The target is the intracellular proteinase inhibitor BsuPI domain-containing protein from Roseisolibacter.

Target sequence: MFACGGPLPHVGGELLATVRPGTPDSAKASSAGATHAPRPHRARGDTLVGAALSVHTEDGVEFALAVENPGKHRVELSFPDGRTKEFVVYDAAGHEVWRWSRGRLFTQNMQTKMLASGDSVVYAERWAAPAPGRYTVVAQLRSANYPIVKQSAFVVPATPATGAVAQLAAH

Starting binder: QDKPYQFIYDGELLAEESEDDKITKYYKYKDDDEYLKLTFELEDGKYKLKGAKNINTDEDIKFKEEDDGSIRLI

Backbone model:
């Protein structure tokens, strides 16, 4: 019947009120409402929000996380703060060697992004001066209601030189 | 009670000083034994970044506001 969670559910809303920092500071419309429940968001075989990660290595490395709404209804992406995306790069040994958010300040305000039916948005950032080598990027949409994590292996070729070195390009 | 919006730096906050409409925050910088000083001033109900400095080298750090409202230290 019941799990033994105890009959001491959190006392009525006053306890919950202690954890509402910033809620009162905004006439922010929570009209976005809840998206899907914990069910797989593709329970009908469809993805409510699509995502693709691309990596381009021609001039530094550009990472692009494309997020699309292939459905018939608009979607509101909800974010807890201004760090709406993240890119983290790991070397072949698994060590973190670059992170887009490093050296950046983000607002603590909640953010939203509306995607109409058929619309998309691209979160793109650049790693300007990487050493040659093999890497894996992990890209993240830090959405509260549509979290996305994608990763891709890629290769940064050696600098142009007369001595050729075989390298595998990632894409 | 509401407070003016602030910015968050992804690093270890070591100390914070407040004075009227000015906030100074000190962070561990680049995982070294160096320290970052950030100075904010209240403007239009929000704190804005007015200065960034590497305390150890006494070097001012440039910064730029990005299109998404974040601030990049340069």
């Amino acid at each position: 019947m019941f799990a033994c969670g105890g009959p001491l559910p959190h006392v009525g809303g006053e306890l919950l009120a202690t954890v509402r920092p910033g809620t009162p500071d905004s006439a922010k419309a929570s009209s976005a409402g809840a998206t899907h429940a914990p069910r797989p968001h593709r329970a009908r075989g469809d993805t409510l929000v699509g995502a693709a990660l691309s990596v381009h290595t021609e001039d530094g490395v550009e990472f692009a996380l494309a997020v699309e709404n292939p459905g018939k209804h608009r979607v509101e992406l909800s974010f807890p703060d201004g760090r709406t995306k993240e890119f983290v790069v790991y070397d072949a040994a698994g060590h973190e060697v670059w992170r887009w958010s490093r050296g950046r300040l983000f607002t603590q305000n909640m953010q939203t992004k509306m995607l109409a039916s058929g619309d998309s948005v691209v979160y793109a950032e650049r790693w300007a001066a990487p050493a040659p080598g093999r890497y894996t990027v992990v890209a993240q949409l830090r959405s509260a209601n549509y979290p996305i994590v994608k990763q891709s292996a890629f290769v940064v070729p050696a600098t142009p030189a007369t001595g050729a070195v075989a390298q595998l390009a990632a894409h | 009670q509401d407070k003016p919006y602030q910015f968050i730096y992804d690093g270890e906050l070591l100390a914070e000083e407040s004075e009227d409409d000015k906030i100074t925050k000190y962070y561990k910088y680049k995982d070294d034994d160096e320290y970052l000083k950030l100075t904010f001033e209240l403007e239009d109900g929000k704190y804005k970044l007015k200065g960034a400095k590497n305390i150890n080298t006494d070097e001012d750090i440039k910064f730029k506001e990005e299109d998404d409202g974040s601030i990049r230290l340069i």

All structures and binding outcomes here come from computational prediction, not from measurement.

## Variant 1: L38V, L49E

L38V with L49E may render the binder far less potent at binding the target than the starting design, which stays the reference. Binder L38 and L49 sit on neighboring strands, and both pack against target L105. The variant has no reliable pose, so its contacts cannot be read. Shortening one leucine and putting a charge in place of the other plausibly spoils a nonpolar seat for L105, though neither swap is tested alone.

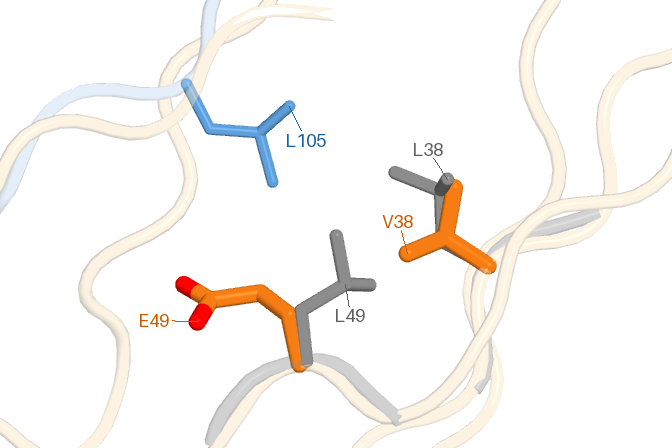
L38V and L49E are laid onto the earlier pose beside target L105, with old side chains gray, new ones orange and target residues blue. Each close-up shows one of several predicted models, with close polar atoms joined by dashes; the text follows the consensus of the predictions, so the two can differ.

## Variant 2: S70E

With S70E, the binder is predicted to bind much less tightly, and the swap is dropped. Binder S70, on the last strand, lies against target F106. With glutamate there, the complex cannot be modelled with confidence. A long, charged side chain may fit poorly against the aromatic ring where the small serine sits.

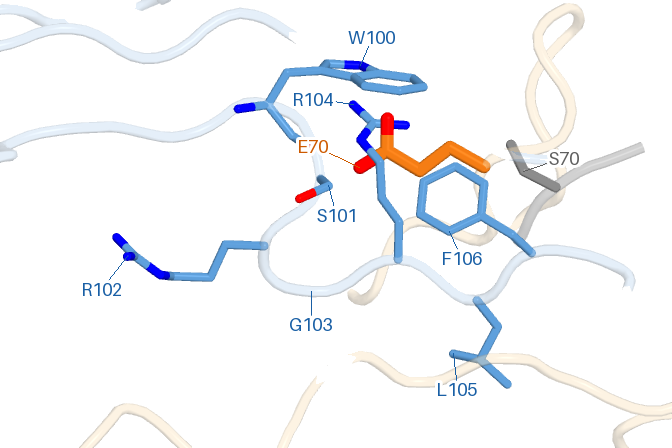
S70E is laid onto the earlier pose, near target R104, L105 and F106.

## Variant 3: E66F, S70A

E66F with S70A is a large predicted loss for binding and is not kept. In the reference, binder E66 only grazes target R104, while S70 meets F106. No dependable pose emerges. Alanine is small, so crowding at position 70 is an unlikely cause. The missing hydroxyl could matter, as could the exchange of an acid for a large nonpolar ring near R104.

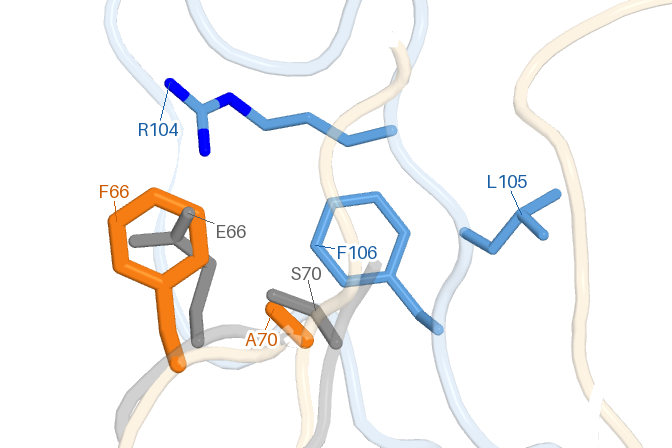
S70A and E66F are shown with target R104, L105 and F106.

## Variant 4: Q6V

Flagging Q6V: its predicted binding is probably indistinguishable from that of the reference, which is unchanged. Position 6, on the binder's first strand, hydrogen-bonds to target Q108 backbone to backbone, both before and after the swap. That bond does not need the glutamine side chain, and valine suits a strand, which may explain the tolerance.

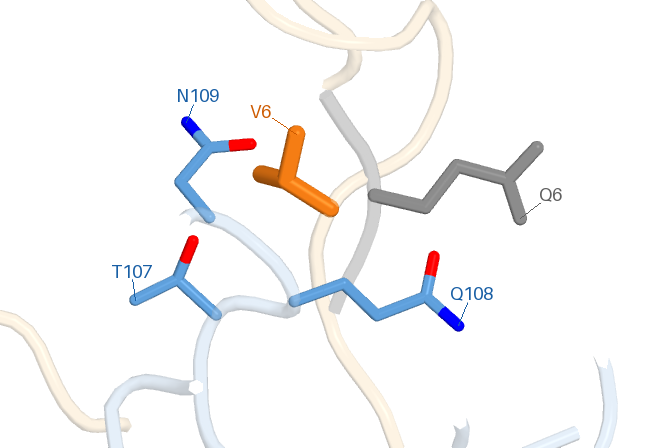
Q6V is shown near target T107, Q108 and N109, with the old binder laid onto the new pose.

## Variant 5: L38Q, E66Q

Once L38Q and E66Q are introduced, the binder is expected to bind more weakly, so both are set aside. Binder L38 packs against target L105, but Q38 hardly reaches it. Position 66 only brushes target R104 with either side chain. The contacts suggest that a polar amide is a poor partner for L105, although the charge removed at 66 may also contribute.

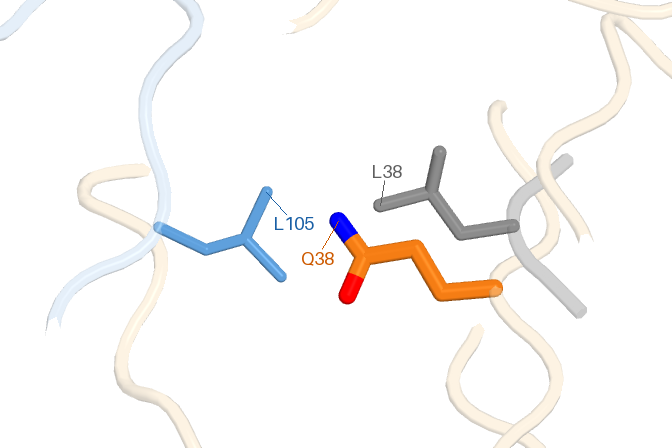
L38Q is shown beside target L105.

## Variant 6: F7Y

F7Y may render the binder more potent at binding the target, and this variant becomes the reference. On the binder's first strand, Y7 lies against target L105, F106 and T107, just as F7 does. The swap keeps the aromatic ring and adds a hydroxyl, but no new hydrogen bond to the target appears. The contacts leave the gain unexplained.

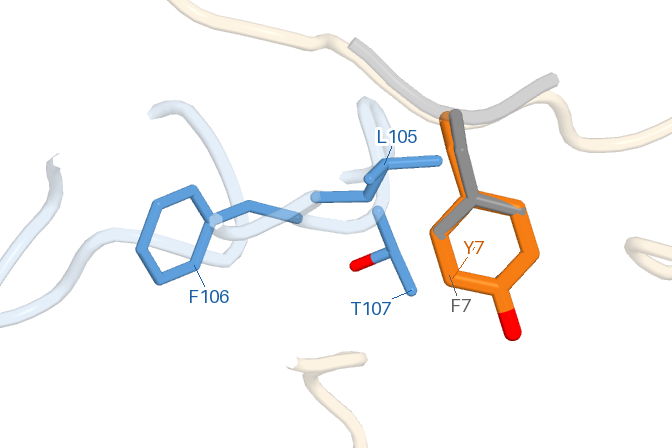
F7Y is shown with target L105, F106 and T107.

## Variant 7: I8N, D10L, L38N, E66R

With I8N, D10L, L38N and E66R, the binder appears in prediction to bind far less tightly, and none is retained. In the reference, binder I8 pairs its backbone with target F106 and touches D81 and Q108, while L38 rests on L105. Binder D10 only skims target R99, S101 and R104, and E66 skims R104.

The variant yields no trustworthy pose. Nonpolar interface residues turn polar, and acids near target arginines disappear, one becoming an arginine itself. Any of these could be costly.

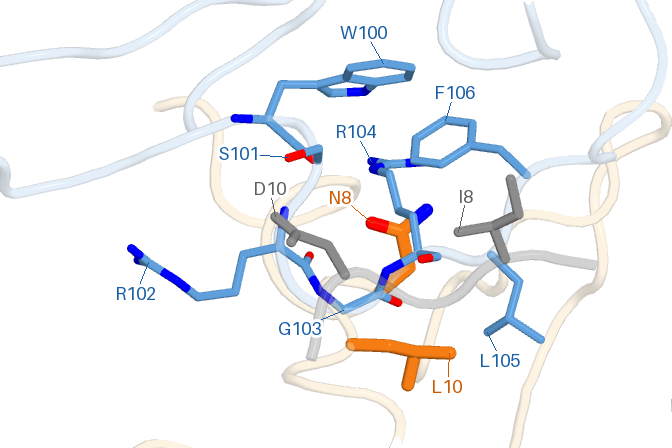
I8N and D10L are laid onto the earlier pose, along target W100 to F106.

## Variant 8: Q6D, I8D

Q6D with I8D is a large loss for computed binding, and the reference stands. Both first-strand positions keep their backbone hydrogen bonds, binder D6 to target Q108 and D8 to F106. D8 still touches Q108 but loses the isoleucine's contact with target D81. Elsewhere, binder Y5 leaves target N109, and L38 and F40 leave L105.

Aspartate is generally a poor strand former, and at position 8 it may also be repelled by D81. Backbone pairing alone does not seem sufficient to hold this interface together.

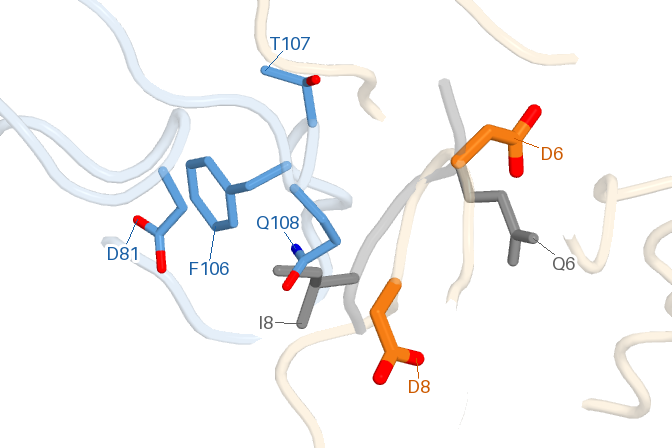
I8D and Q6D are shown with target D81, F106, T107 and Q108.

## Variant 9: D68Y

Flagging D68Y: probably much looser than the reference in prediction, and not carried forward. Binder D68, in a loop, forms a salt bridge with target K85. Tyrosine gives this up and rests against target T84 and Q111, while binder E66 gains a salt bridge with target R104. These contacts apparently do not compensate. As a single swap, this is good evidence that aspartate suits the position, most likely through its charge.

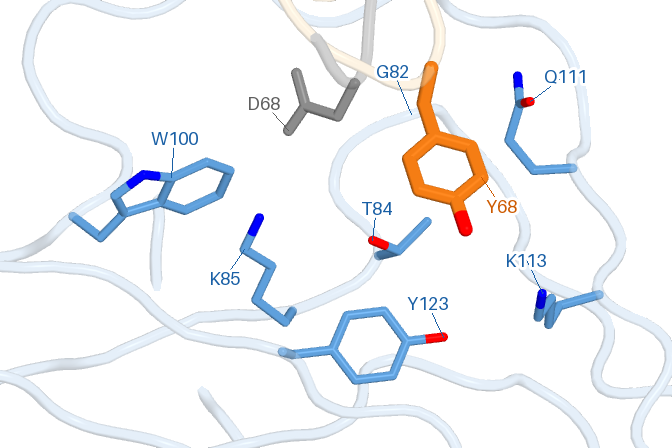
D68Y is shown with nearby target residues, including T84, K85 and Q111.

## Variant 10: Y5N, Q6V, I8L, Y35L

Once Y5N, Q6V, I8L and Y35L are introduced, the binder becomes a much tighter binder in prediction. All four pass into the new reference.

The pose shifts, with the binder's first strand pairing one residue out of its earlier register. Where Y5 merely leans on target N109, N5 hydrogen-bonds to it and takes over the backbone bond to Q108 from position 6. V6 now packs against target F106. L8 meets target L105, giving up the contacts of I8 with D81, F106 and Q108.

Binder Y7 inherits the backbone bond to F106, leaves L105, and both packs against and hydrogen-bonds to target D81. Binder Y9 loses its contacts with G103 and L105. Position 35 has no consistent target contact before or after.

The new register plausibly sorts the chemistry better, with aliphatic side chains on L105 and F106 and a hydrogen-bond donor at D81. No single swap can take the credit, and Q6V alone is neutral in the earlier pose.

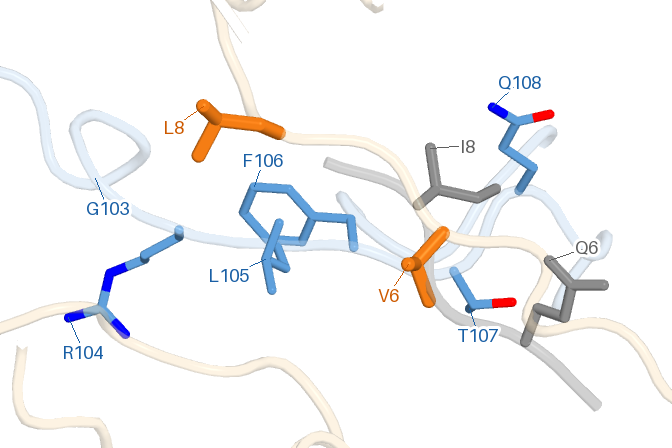
I8L and Q6V are shown along target G103 to Q108, with the old binder laid onto the new pose.

## Variant 11: L8F

L8F may render the binder far less potent at binding the target, so leucine stays. Binder L8 packs against target L105, whereas F8 contacts D81, F106, T107 and Q108 and reclaims the backbone bond to F106.

The pose slips toward the earlier register. Binder V6 pairs with target Q108 again and leaves F106, Y7 returns to L105, and Y9 returns to G103. N5 loses its backbone bond to Q108, and Y7 its hydrogen bond to D81. Although F8 touches more of the target, it seems to favor the poorer alignment of the whole strand.

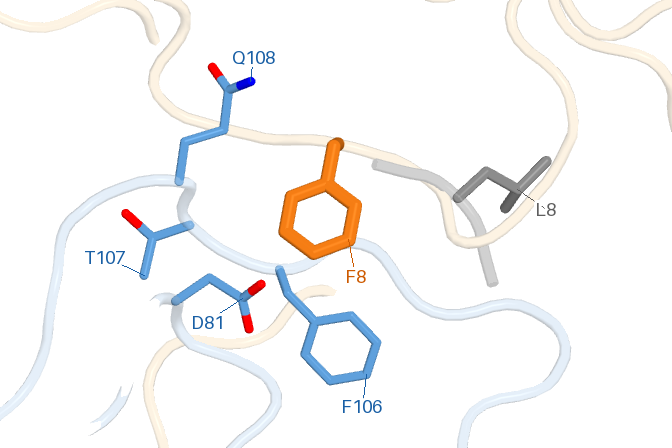
L8F is shown with target D81, F106, T107 and Q108, with the old binder laid onto the new pose.

## Variant 12: N5V, D31G, D68N, I71R

With N5V, D31G, D68N and I71R, the modelled binder appears to bind much less tightly, and the set is discarded. In the reference, binder N5 hydrogen-bonds to target Q108 and N109. The loop residues D31 and D68 form salt bridges with target R102 and K85 respectively. Binder I71 pairs its backbone with target L105 and packs against it.

The variant's placement is too uncertain to interpret. It removes an amide and the bridging charges, and brings a positive charge near L105, so the loss has several possible sources.

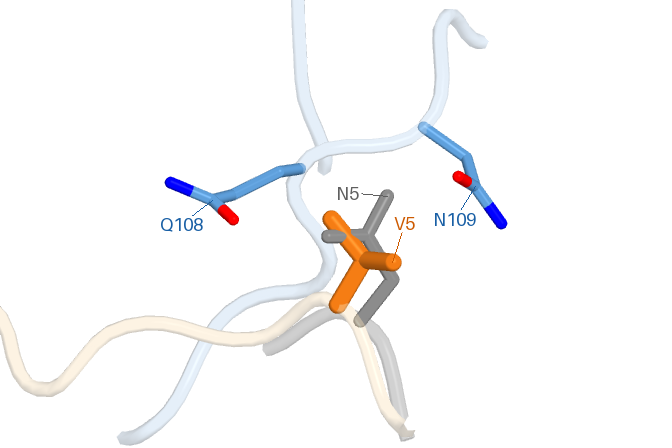
N5V is shown with target Q108 and N109.

## Variant 13: Y7K, E66H, S70A, R72Y

The combination of Y7K, E66H, S70A and R72Y is a large predicted loss for binding, leaving the reference in place. There, binder Y7 hydrogen-bonds to target D81 and the F106 backbone, and packs against D81, F106 and Q108. S70 touches F106, E66 grazes target R104, and R72 lies against R104 despite their like charges.

No convincing pose results. Lysine might pair with D81, and R72Y removes a possible repulsion, but any such benefit is hidden. Loss of the ring at 7 is one suspect. S70A is another, since every variant that replaces S70 fares badly.

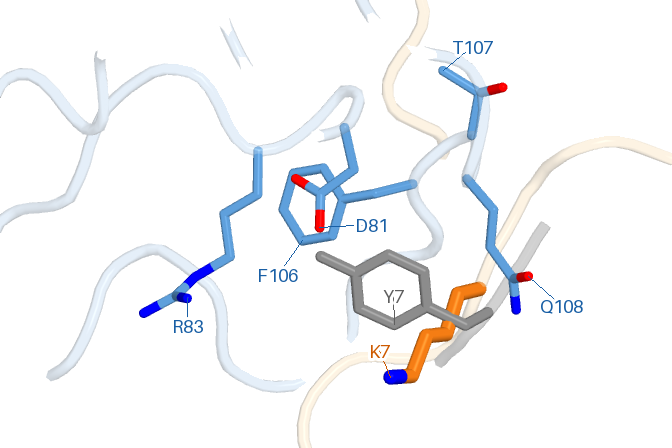
Y7K is laid onto the earlier pose, near target D81, R83, F106, T107 and Q108.

## Variant 14: K25Q, L38F

Flagging K25Q with L38F: probably tighter than the reference in prediction, and both are carried forward. Position 25, on the binder's third strand, makes no lasting target contact with either side chain. F38 packs against target L105 as L38 does, and binder V6 and L73 gain contact with L105 too.

The larger ring may complete the nonpolar enclosure of L105, which fits the losses in variants carrying valine, glutamine or asparagine at 38. An indirect effect of K25Q cannot be excluded.

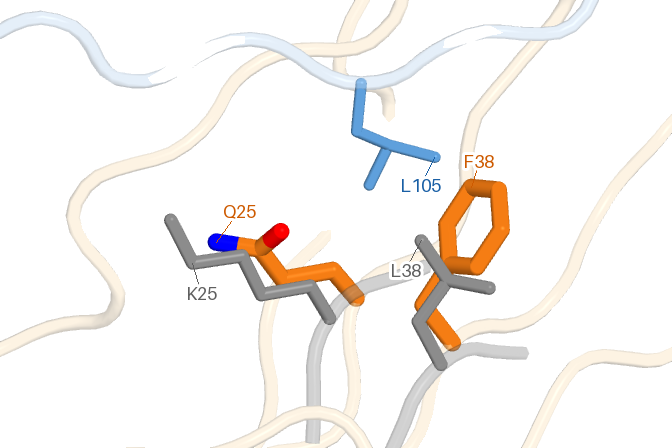
L38F and K25Q are shown with target L105.

## Variant 15: Y29H, L73M

Once Y29H and L73M are introduced, the binder is predicted to bind far more weakly, and neither is kept. Binder Y29, on the third strand, packs against target R102, which H29 scarcely reaches. On the last strand, M73 keeps the leucine's backbone bond and packing with target G103 but loses L105. Binder V6 also loses L105.

The smaller ring may give the arginine less support, and the unbranched methionine may loosen the cluster around L105. Their shares cannot be separated.

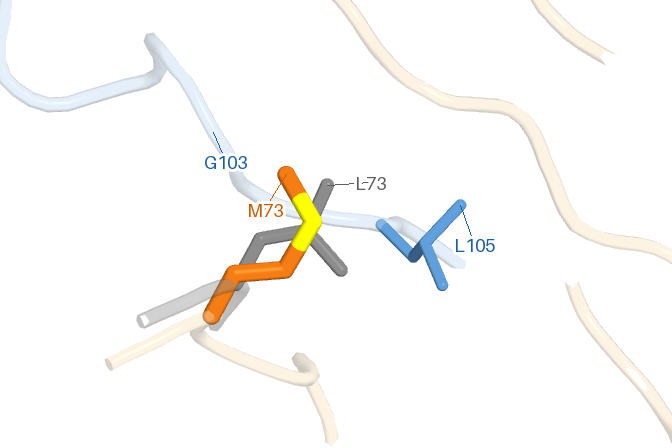
L73M is shown with target G103 and L105.

## Variant 16: I71W

I71W may leave the binder about equally potent at binding the target, so the reference is retained. On the binder's last strand, W71 keeps the backbone bond to target L105 and adds packing against it that I71 lacks in this reference. However, binder N5 loses a backbone hydrogen bond to target T107, and D68 loses its salt bridge with K85. The gain and losses may roughly cancel.

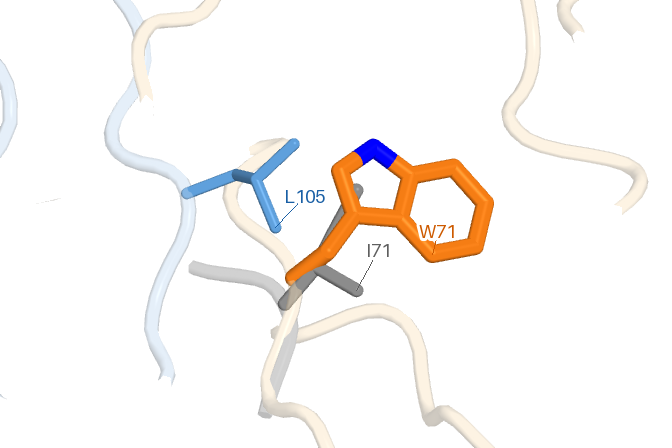
I71W is shown beside target L105.

## The resulting design

The best design is variant 14, which carries Y5N, Q6V, F7Y, I8L, K25Q, Y35L and L38F. Its interface is modelled with confidence, and its predicted binding is far better than that of the starting design.

Final binder: QDKPNVYLYDGELLAEESEDDKITQYYKYKDDDELLKFTFELEDGKYKLKGAKNINTDEDIKFKEEDDGSIRLI

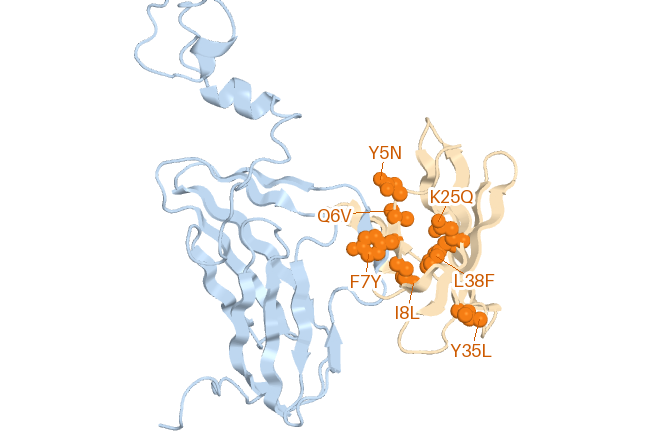
The whole final complex is shown with the target pale blue, the binder pale orange and the side chains that differ from the start as orange spheres.

## What this target wants

The predictions favor a binder that pairs backbone with target G103 to Q108 from both its first and last strands. Binder N5, Y7 and Y9 meet target Q108, F106 and R104 respectively, while I71 and L73 meet L105 and G103.

Target L105 is best served by nonpolar side chains, here binder V6, L8, F38 and L73. Target F106 is met by V6, Y7, Y9 and the small S70. Polar partners complete the interface: an amide at binder 5 for target N109, and tyrosines at 7 and 9 for D81 and R99. Acids at binder 31 and 32 pair with target R102, which also rests on Y29, and an acid at 68 pairs with K85. Several of these roles rest on modelled contacts or grouped swaps only.

The single swaps argue against phenylalanine at binder 8, tyrosine at 68 and glutamate at 70, and show no net benefit from tryptophan at 71. Less directly, the predictions disfavor polar or charged residues around target L105 and aspartates in the binder's first strand. Above all, they favor preserving the strand register that places binder L8 on L105 and Y7 beside D81.